Student: Which surface does this minibinder cover on its target, a blue (type 1) copper domain-containing protein from Sphingomonadales?

Target sequence: MADAQVVEVELSNFDFTPSTIRLDADKAYALHIVNTASGGHDFTAPEFFAASRVAPEDVASVRDGQVELGGGQTATIHLVPSAGTFSLICTHTGHALLGMKGTIVVS

Starting binder: SLERRIVRQVADVLEEVAEVISPRVARELFEAIRYLRNGEYDRAAEKFKAIAEELRRQGGKYKNTANFLEMLYEQLKKGGALALLNIFQ

Co-folded model of the target and the binder:
Amino acid sequence: MADAQVVEVELSNFDFTPSTIRLDADKAYALHIVNTASGGHDFTAPEFFAASRVAPEDVASVRDGQVELGGGQTATIHLVPSAGTFSLICTHTGHALLGMKGTIVVS
Amino acid sequence: SLERRIVRQVADVLEEVAEVISPRVARELFEAIRYLRNGEYDRAAEKFKAIAEELRRQGGKYKNTANFLEMLYEQLKKGGALALLNIFQ
């Protein structure tokens, strides 16, 4: 049953697009993360992932609340999120200072 | 060495920055990166400050980049390459 709504997030130098990700609580999503840059980026949101039910097949892709992507790579994480407001950053050296931050709002 | 590692890390980030600014400003940034890699820290710092001022004139789109370059300028003037560690702590 691939009924999950797709939510696309682009990683670039130095942005998450969209920078505010809005989800409905208790709804199933396919979080499709795309790194369009030539260098590596990550999608780091440990509280968001901890508050989500991540599909068993995708748990290995979320290491310590982080999805790491080399240049041009993608990942899809199937999850059901709980309500809350969560921080999102890239932890690569300097990237958050350069503006690579976001917010996930689940309501 | 620690100095060589921090210089490499900062230079690598700056090359990523060069991908998202205009070719003219990117050329200036690559000159600054060359000074940095060669240990010419005062010259690199002055270039970072000048580029930051130029990017601020271009508007808020580059605010974070301009702030980052100004921080590089300030730390390099304060204590050379090792002072750059203060930015990432």

Tutor: It covers target loop residues N13, F14, S38, T93, G94 and G99, along with helical H95, L97 and L98, a mix of polar groups and hydrophobic side chains. The binder meets them with helices 1, 4 and 5. Every structure and binding outcome here is a computational prediction, not a measurement. Each variant is compared with the parent, the best design up to that point.

Student: What happens with V20G/N64K?

Tutor: Binder V20, in helix 1, rests against target N13, while N64, in helix 4, touches target L98 and G99. Predicted affinity decreases. K64 keeps those neighbours, but G20 has no stable contact, and binder E16 and E19 lose their hydrogen bonds to target N13. Flexible glycine may loosen helix 1, though either mutation could contribute.

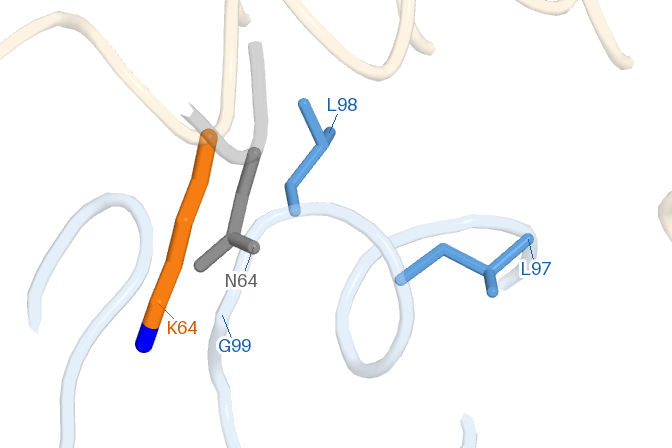
N64K beside target L97, L98 and G99, with the old side chain gray, the new one orange and target residues blue. Here and below, any dashes link polar atoms that lie close in one sampled model; the text counts only contacts that most of the models share.

Student: And Q9K/V17F?

Tutor: In helix 1, Q9 grazes target T93, and V17 nestles against target F14 and L98. There is a large predicted loss, and the binder cannot be placed reliably. Phenylalanine may be too bulky for valine's space, but the added charge is also a suspect.

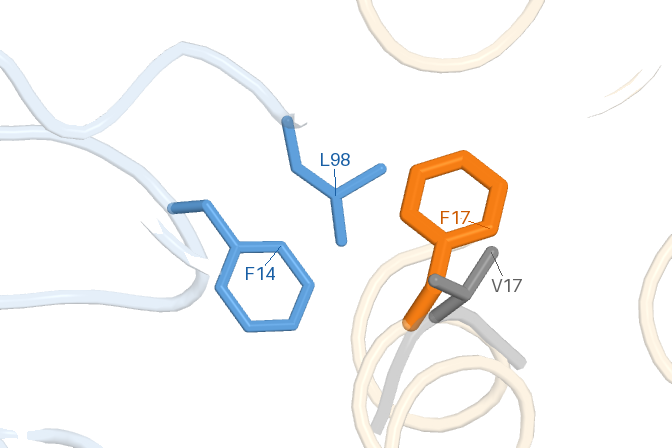
V17F with target F14 and L98.

Student: How does E16Q/N64W fare?

Tutor: Binder E16, in helix 1, touches target F14, hydrogen-bonds to H95 and uses its backbone to bond to N13. Binder N64 lies against target L98 and G99. The modelled interaction is essentially unchanged, so the parent stays. Both replacements preserve those contacts, suggesting that a neutral amide can stand in for glutamate in this setting.

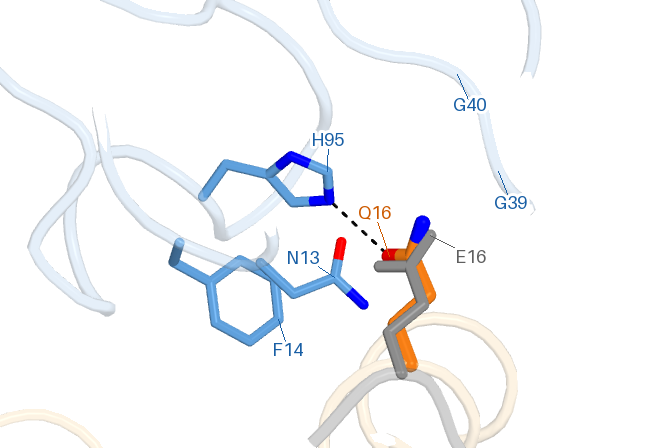
E16Q among target N13, F14, G39, G40 and H95.

Student: What about E16Q/N64K?

Tutor: This again replaces the glutamate facing target N13, F14 and H95 and the asparagine facing L98 and G99. Predicted affinity decreases sharply, with no dependable binding arrangement. Only position 64 differs from the previous variant, so lysine seems less suitable than tryptophan alongside Q16, perhaps because it puts a charge beside the target's hydrophobic L98.

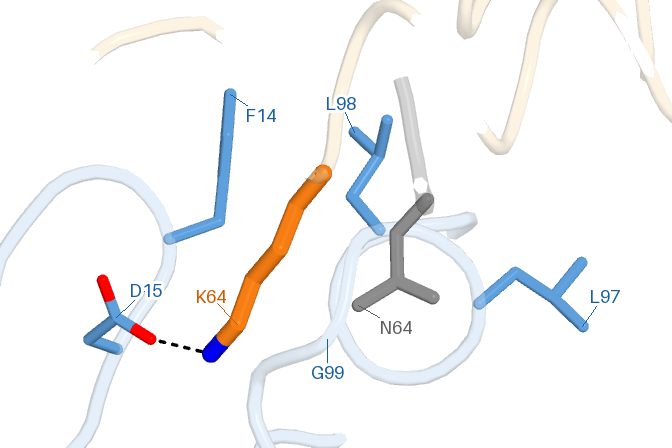
N64K with target F14, D15, L97, L98 and G99.

Student: What does E19Q do alone?

Tutor: E19, in helix 1, hydrogen-bonds to target N13 and S38. The modelled interaction gets weaker. Glutamine only brushes those residues, and binder E16 loses its backbone bond to target N13. A charged carboxylate is probably the better hydrogen-bond acceptor for this polar patch.

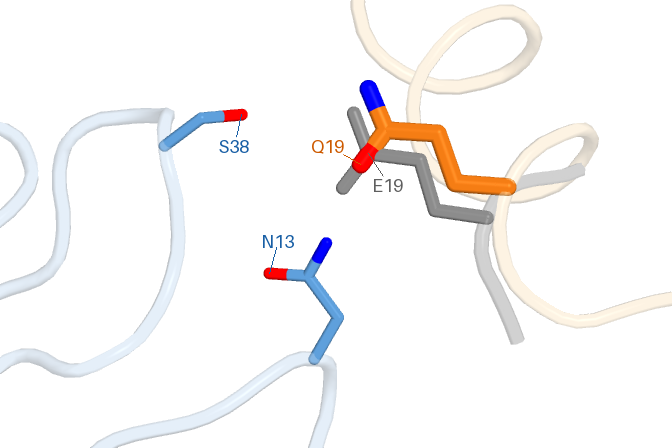
E19Q beside target N13 and S38.

Student: And T65I?

Tutor: T65, in helix 4, lightly touches target L98. This brings a predicted gain, and T65I is carried forward. Isoleucine's contact is also light, but binder N64 now hydrogen-bonds to the backbone of target L98. The more hydrophobic residue may help indirectly, by settling helix 4 into position.

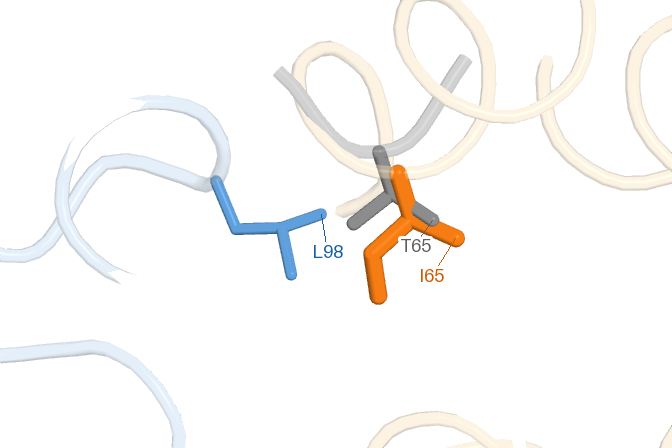
T65I next to target L98.

Student: What comes of E16A/V20T?

Tutor: Binder E16 engages target N13, F14 and H95, and binder V20 leans on target N13. The result is a predicted loss. Alanine keeps the backbone bond to target N13 and the F14 contact but cannot bond to H95, while threonine still touches N13. The cost could come from the missing bond or from polarity at position 20; this pair cannot separate them.

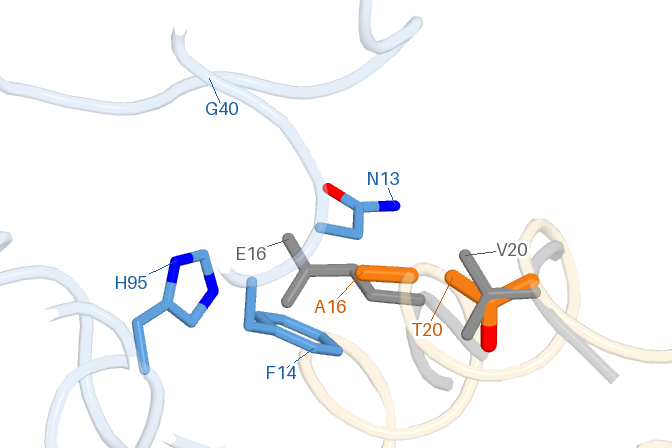
E16A/V20T with target N13, F14, G40 and H95.

Student: How about M71F?

Tutor: In this parent, M71 reaches from helix 4 to target L97. Predicted affinity decreases. Phenylalanine finds no lasting target contact, and binder F88 loses touch with target G94. A rigid ring may be unable to follow methionine's flexible path to the surface.

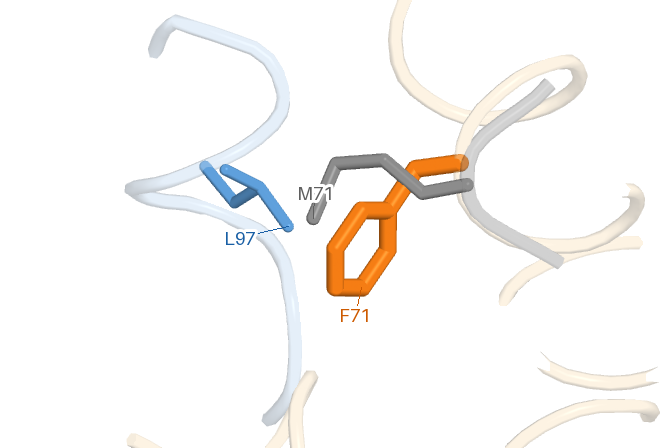
M71F with target L97.

Student: What is the effect of V17Y?

Tutor: Binder V17 sits against target F14 and L98. The modelled interaction gets much weaker. Tyrosine retains only F14, and binder F88 again parts from target G94. Together with the variant containing V17F, this suggests the site has little room for an aromatic ring.

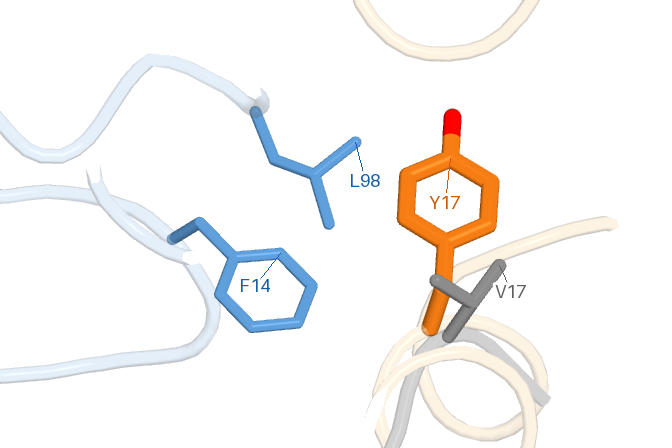
V17Y with target F14 and L98.

Student: And I65A?

Tutor: Binder I65 only skims target L98. The predicted loss is large. Alanine makes no consistent contact, and the binder shifts: its V13 gains target G94 and L98, and its V20 gains F14. Meanwhile, binder E16 and V17 leave target F14, and the backbone bond to N13 disappears. Isoleucine's bulk may support the interface from behind, despite its marginal contact.

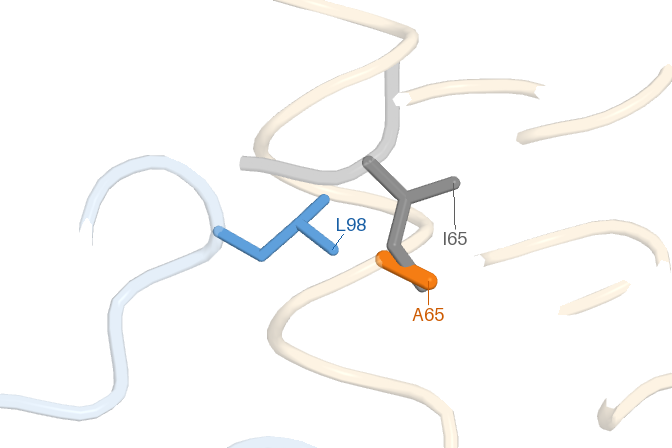
I65A with target L98.

Student: What does V20P do?

Tutor: Binder V20 lies against target N13. Predicted affinity decreases greatly. Proline still touches N13, but the binder moves, and its E16 trades target N13, F14 and H95 for T93. Binder V13 reaches target G94, and binder N64 bonds to the backbone of target F14. Proline lacks the backbone hydrogen used in helical bonding, so it may distort helix 1.

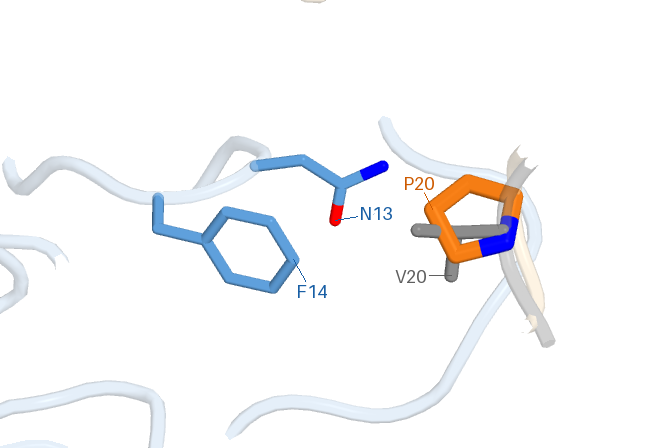
V20P near target N13 and F14, with the old binder overlaid on the new pose.

Student: How does V17P/F88E turn out?

Tutor: Binder V17 contacts target F14 and L98, while F88, in helix 5, covers target T93 and G94. The modelled interaction gets far weaker, and the binder's placement becomes uncertain. Proline could disrupt helix 1, and glutamate removes a broad hydrophobic face; either or both might be responsible.

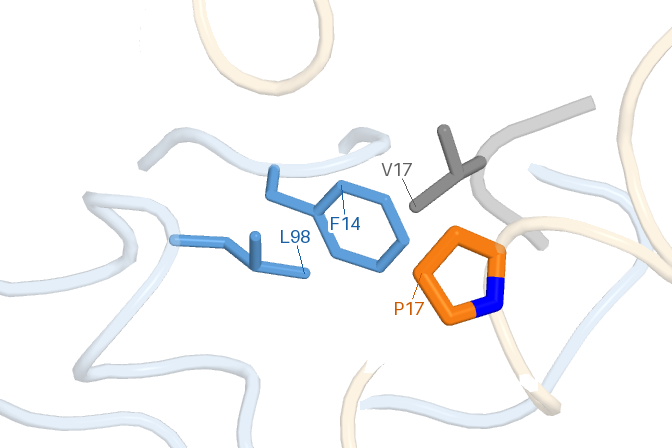
V17P with target F14 and L98.

Student: What about Q9D/E16A?

Tutor: Binder Q9 just brushes target T93, and binder E16 meets target N13, F14 and H95. Predicted affinity increases, so both mutations join T65I in the parent. D9 sits more firmly against target T93, A16 keeps the backbone bond to target N13 and the F14 contact, and binder V13 gains target F14 and H95. Alanine may make room for that closer approach. However, E16A also appears in a losing variant with V20T, and neither mutation here is tried alone, so the credit goes to the pair.

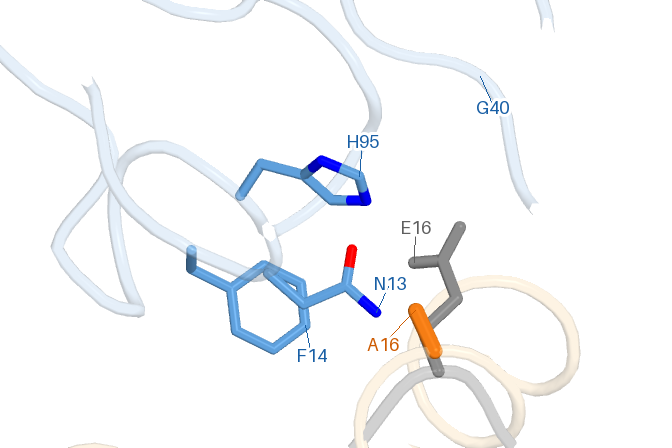
E16A among target N13, F14, G40 and H95.

Student: And V13L/E19Y?

Tutor: V13, in binder helix 1, now touches target F14, G94 and H95, while binder E19 bonds to target N13 and S38. A large predicted loss follows. Leucine exchanges target H95 for L98, and tyrosine has no steady partner. Binder D9 and A16 also lose their contacts. Extra bulk may lift helix 1 away, and removing the carboxylate may release its polar anchor.

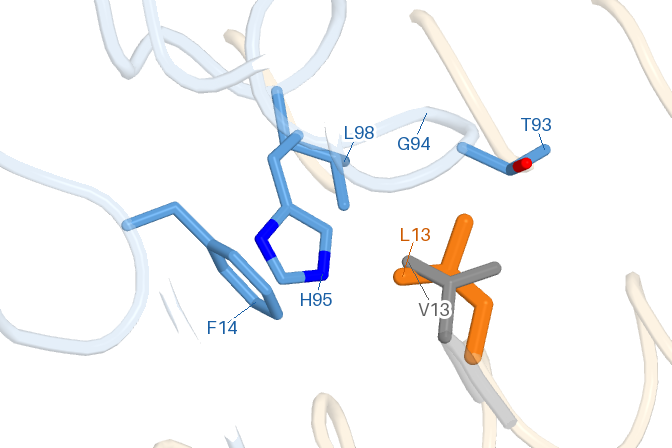
V13L with target F14, T93, G94, H95 and L98.

Student: What happens with A16N/E19L?

Tutor: Binder A16 touches target F14 and bonds through its backbone to N13; binder E19 bonds to target N13 and S38. Predicted affinity decreases steeply. Asparagine merely grazes target T93, and leucine holds no stable contact. The binder repositions, gaining contacts with target F14 and L98 through its V17, V20 and N64, while its D9 and V13 lose contacts. Leucine's side chain cannot replace glutamate's hydrogen bonds, a plausible cause given E19Q, though A16N may contribute.

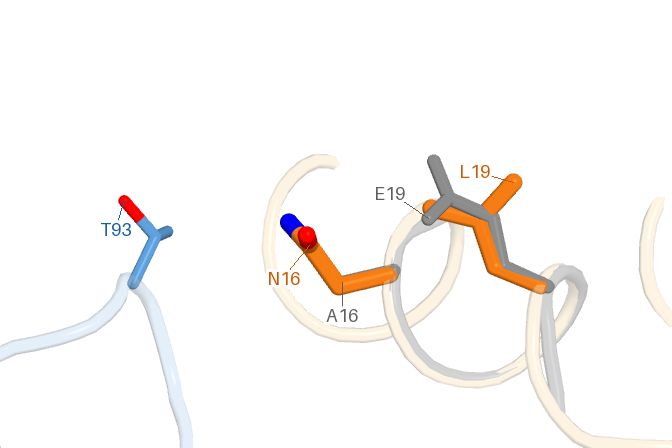
A16N/E19L with target T93, the old binder superimposed on the new pose.

Student: How does F68Y fare?

Tutor: F68, in helix 4, presses against target L97 and L98. The modelled interaction gets much weaker. Tyrosine retains both, but binder V13 loses target F14 and H95. The local contacts do not explain so large an effect; possibly the hydroxyl is hard to accommodate in hydrophobic surroundings.

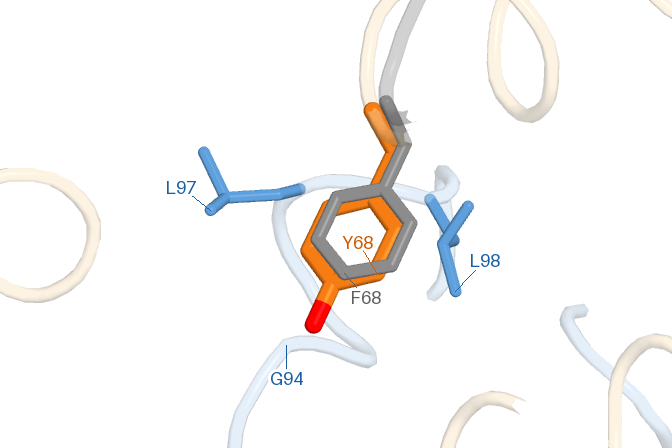
F68Y beside target G94, L97 and L98.

Student: And V13T?

Tutor: Binder V13 rests on target F14, G94 and H95. There is a predicted gain, and V13T is kept. Threonine touches target H95 and hydrogen-bonds to the backbone of T93. Binder V17 also regains target L98, and binder F68 gains target G94. Threonine is close to valine in shape, so it probably adds a polar bond without crowding.

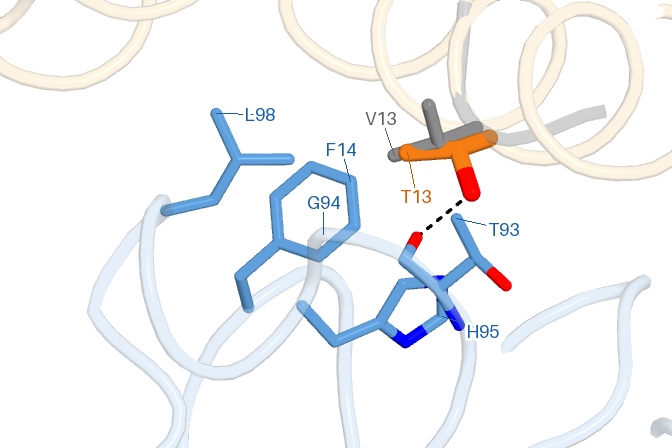
V13T with target F14, T93, G94, H95 and L98.

Student: Which design comes out best overall?

Tutor: The one carrying Q9D/V13T/E16A/T65I, with a large predicted gain over the start and a confidently modelled interface.

Final binder: SLERRIVRDVADTLEAVAEVISPRVARELFEAIRYLRNGEYDRAAEKFKAIAEELRRQGGKYKNIANFLEMLYEQLKKGGALALLNIFQ

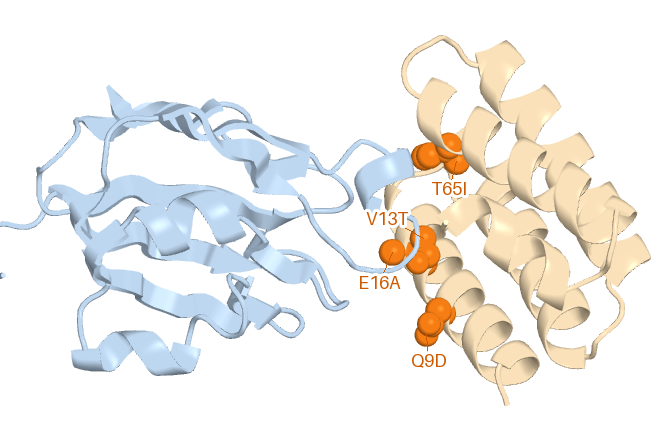
The final complex, with the target pale blue, the binder pale orange and side chains that differ from the start as orange spheres.

Student: So what does this target want from a binder?

Tutor: The predictions favor compact side chains along the middle of binder helix 1: threonine at 13 to bond to the backbone of target T93, valine at 17 against target F14 and L98, and valine at 20 against target N13. Alanine at 16, touching target F14, is favored when paired with aspartate at 9. Glutamate at 19 supplies hydrogen bonds to target N13 and S38.

Around target G94, L97 and L98, they favor hydrophobic support from binder I65, F68 and F88, with methionine retained at 71 and N64 bonding to the target backbone.

They argue against aromatic rings at binder positions 17 and 71, alanine at 65, tyrosine at 68, proline in the contacting stretch of helix 1, and replacing E19. Leucine at 13 and lysine at 64 also look unfavorable, though that evidence comes only from paired mutations.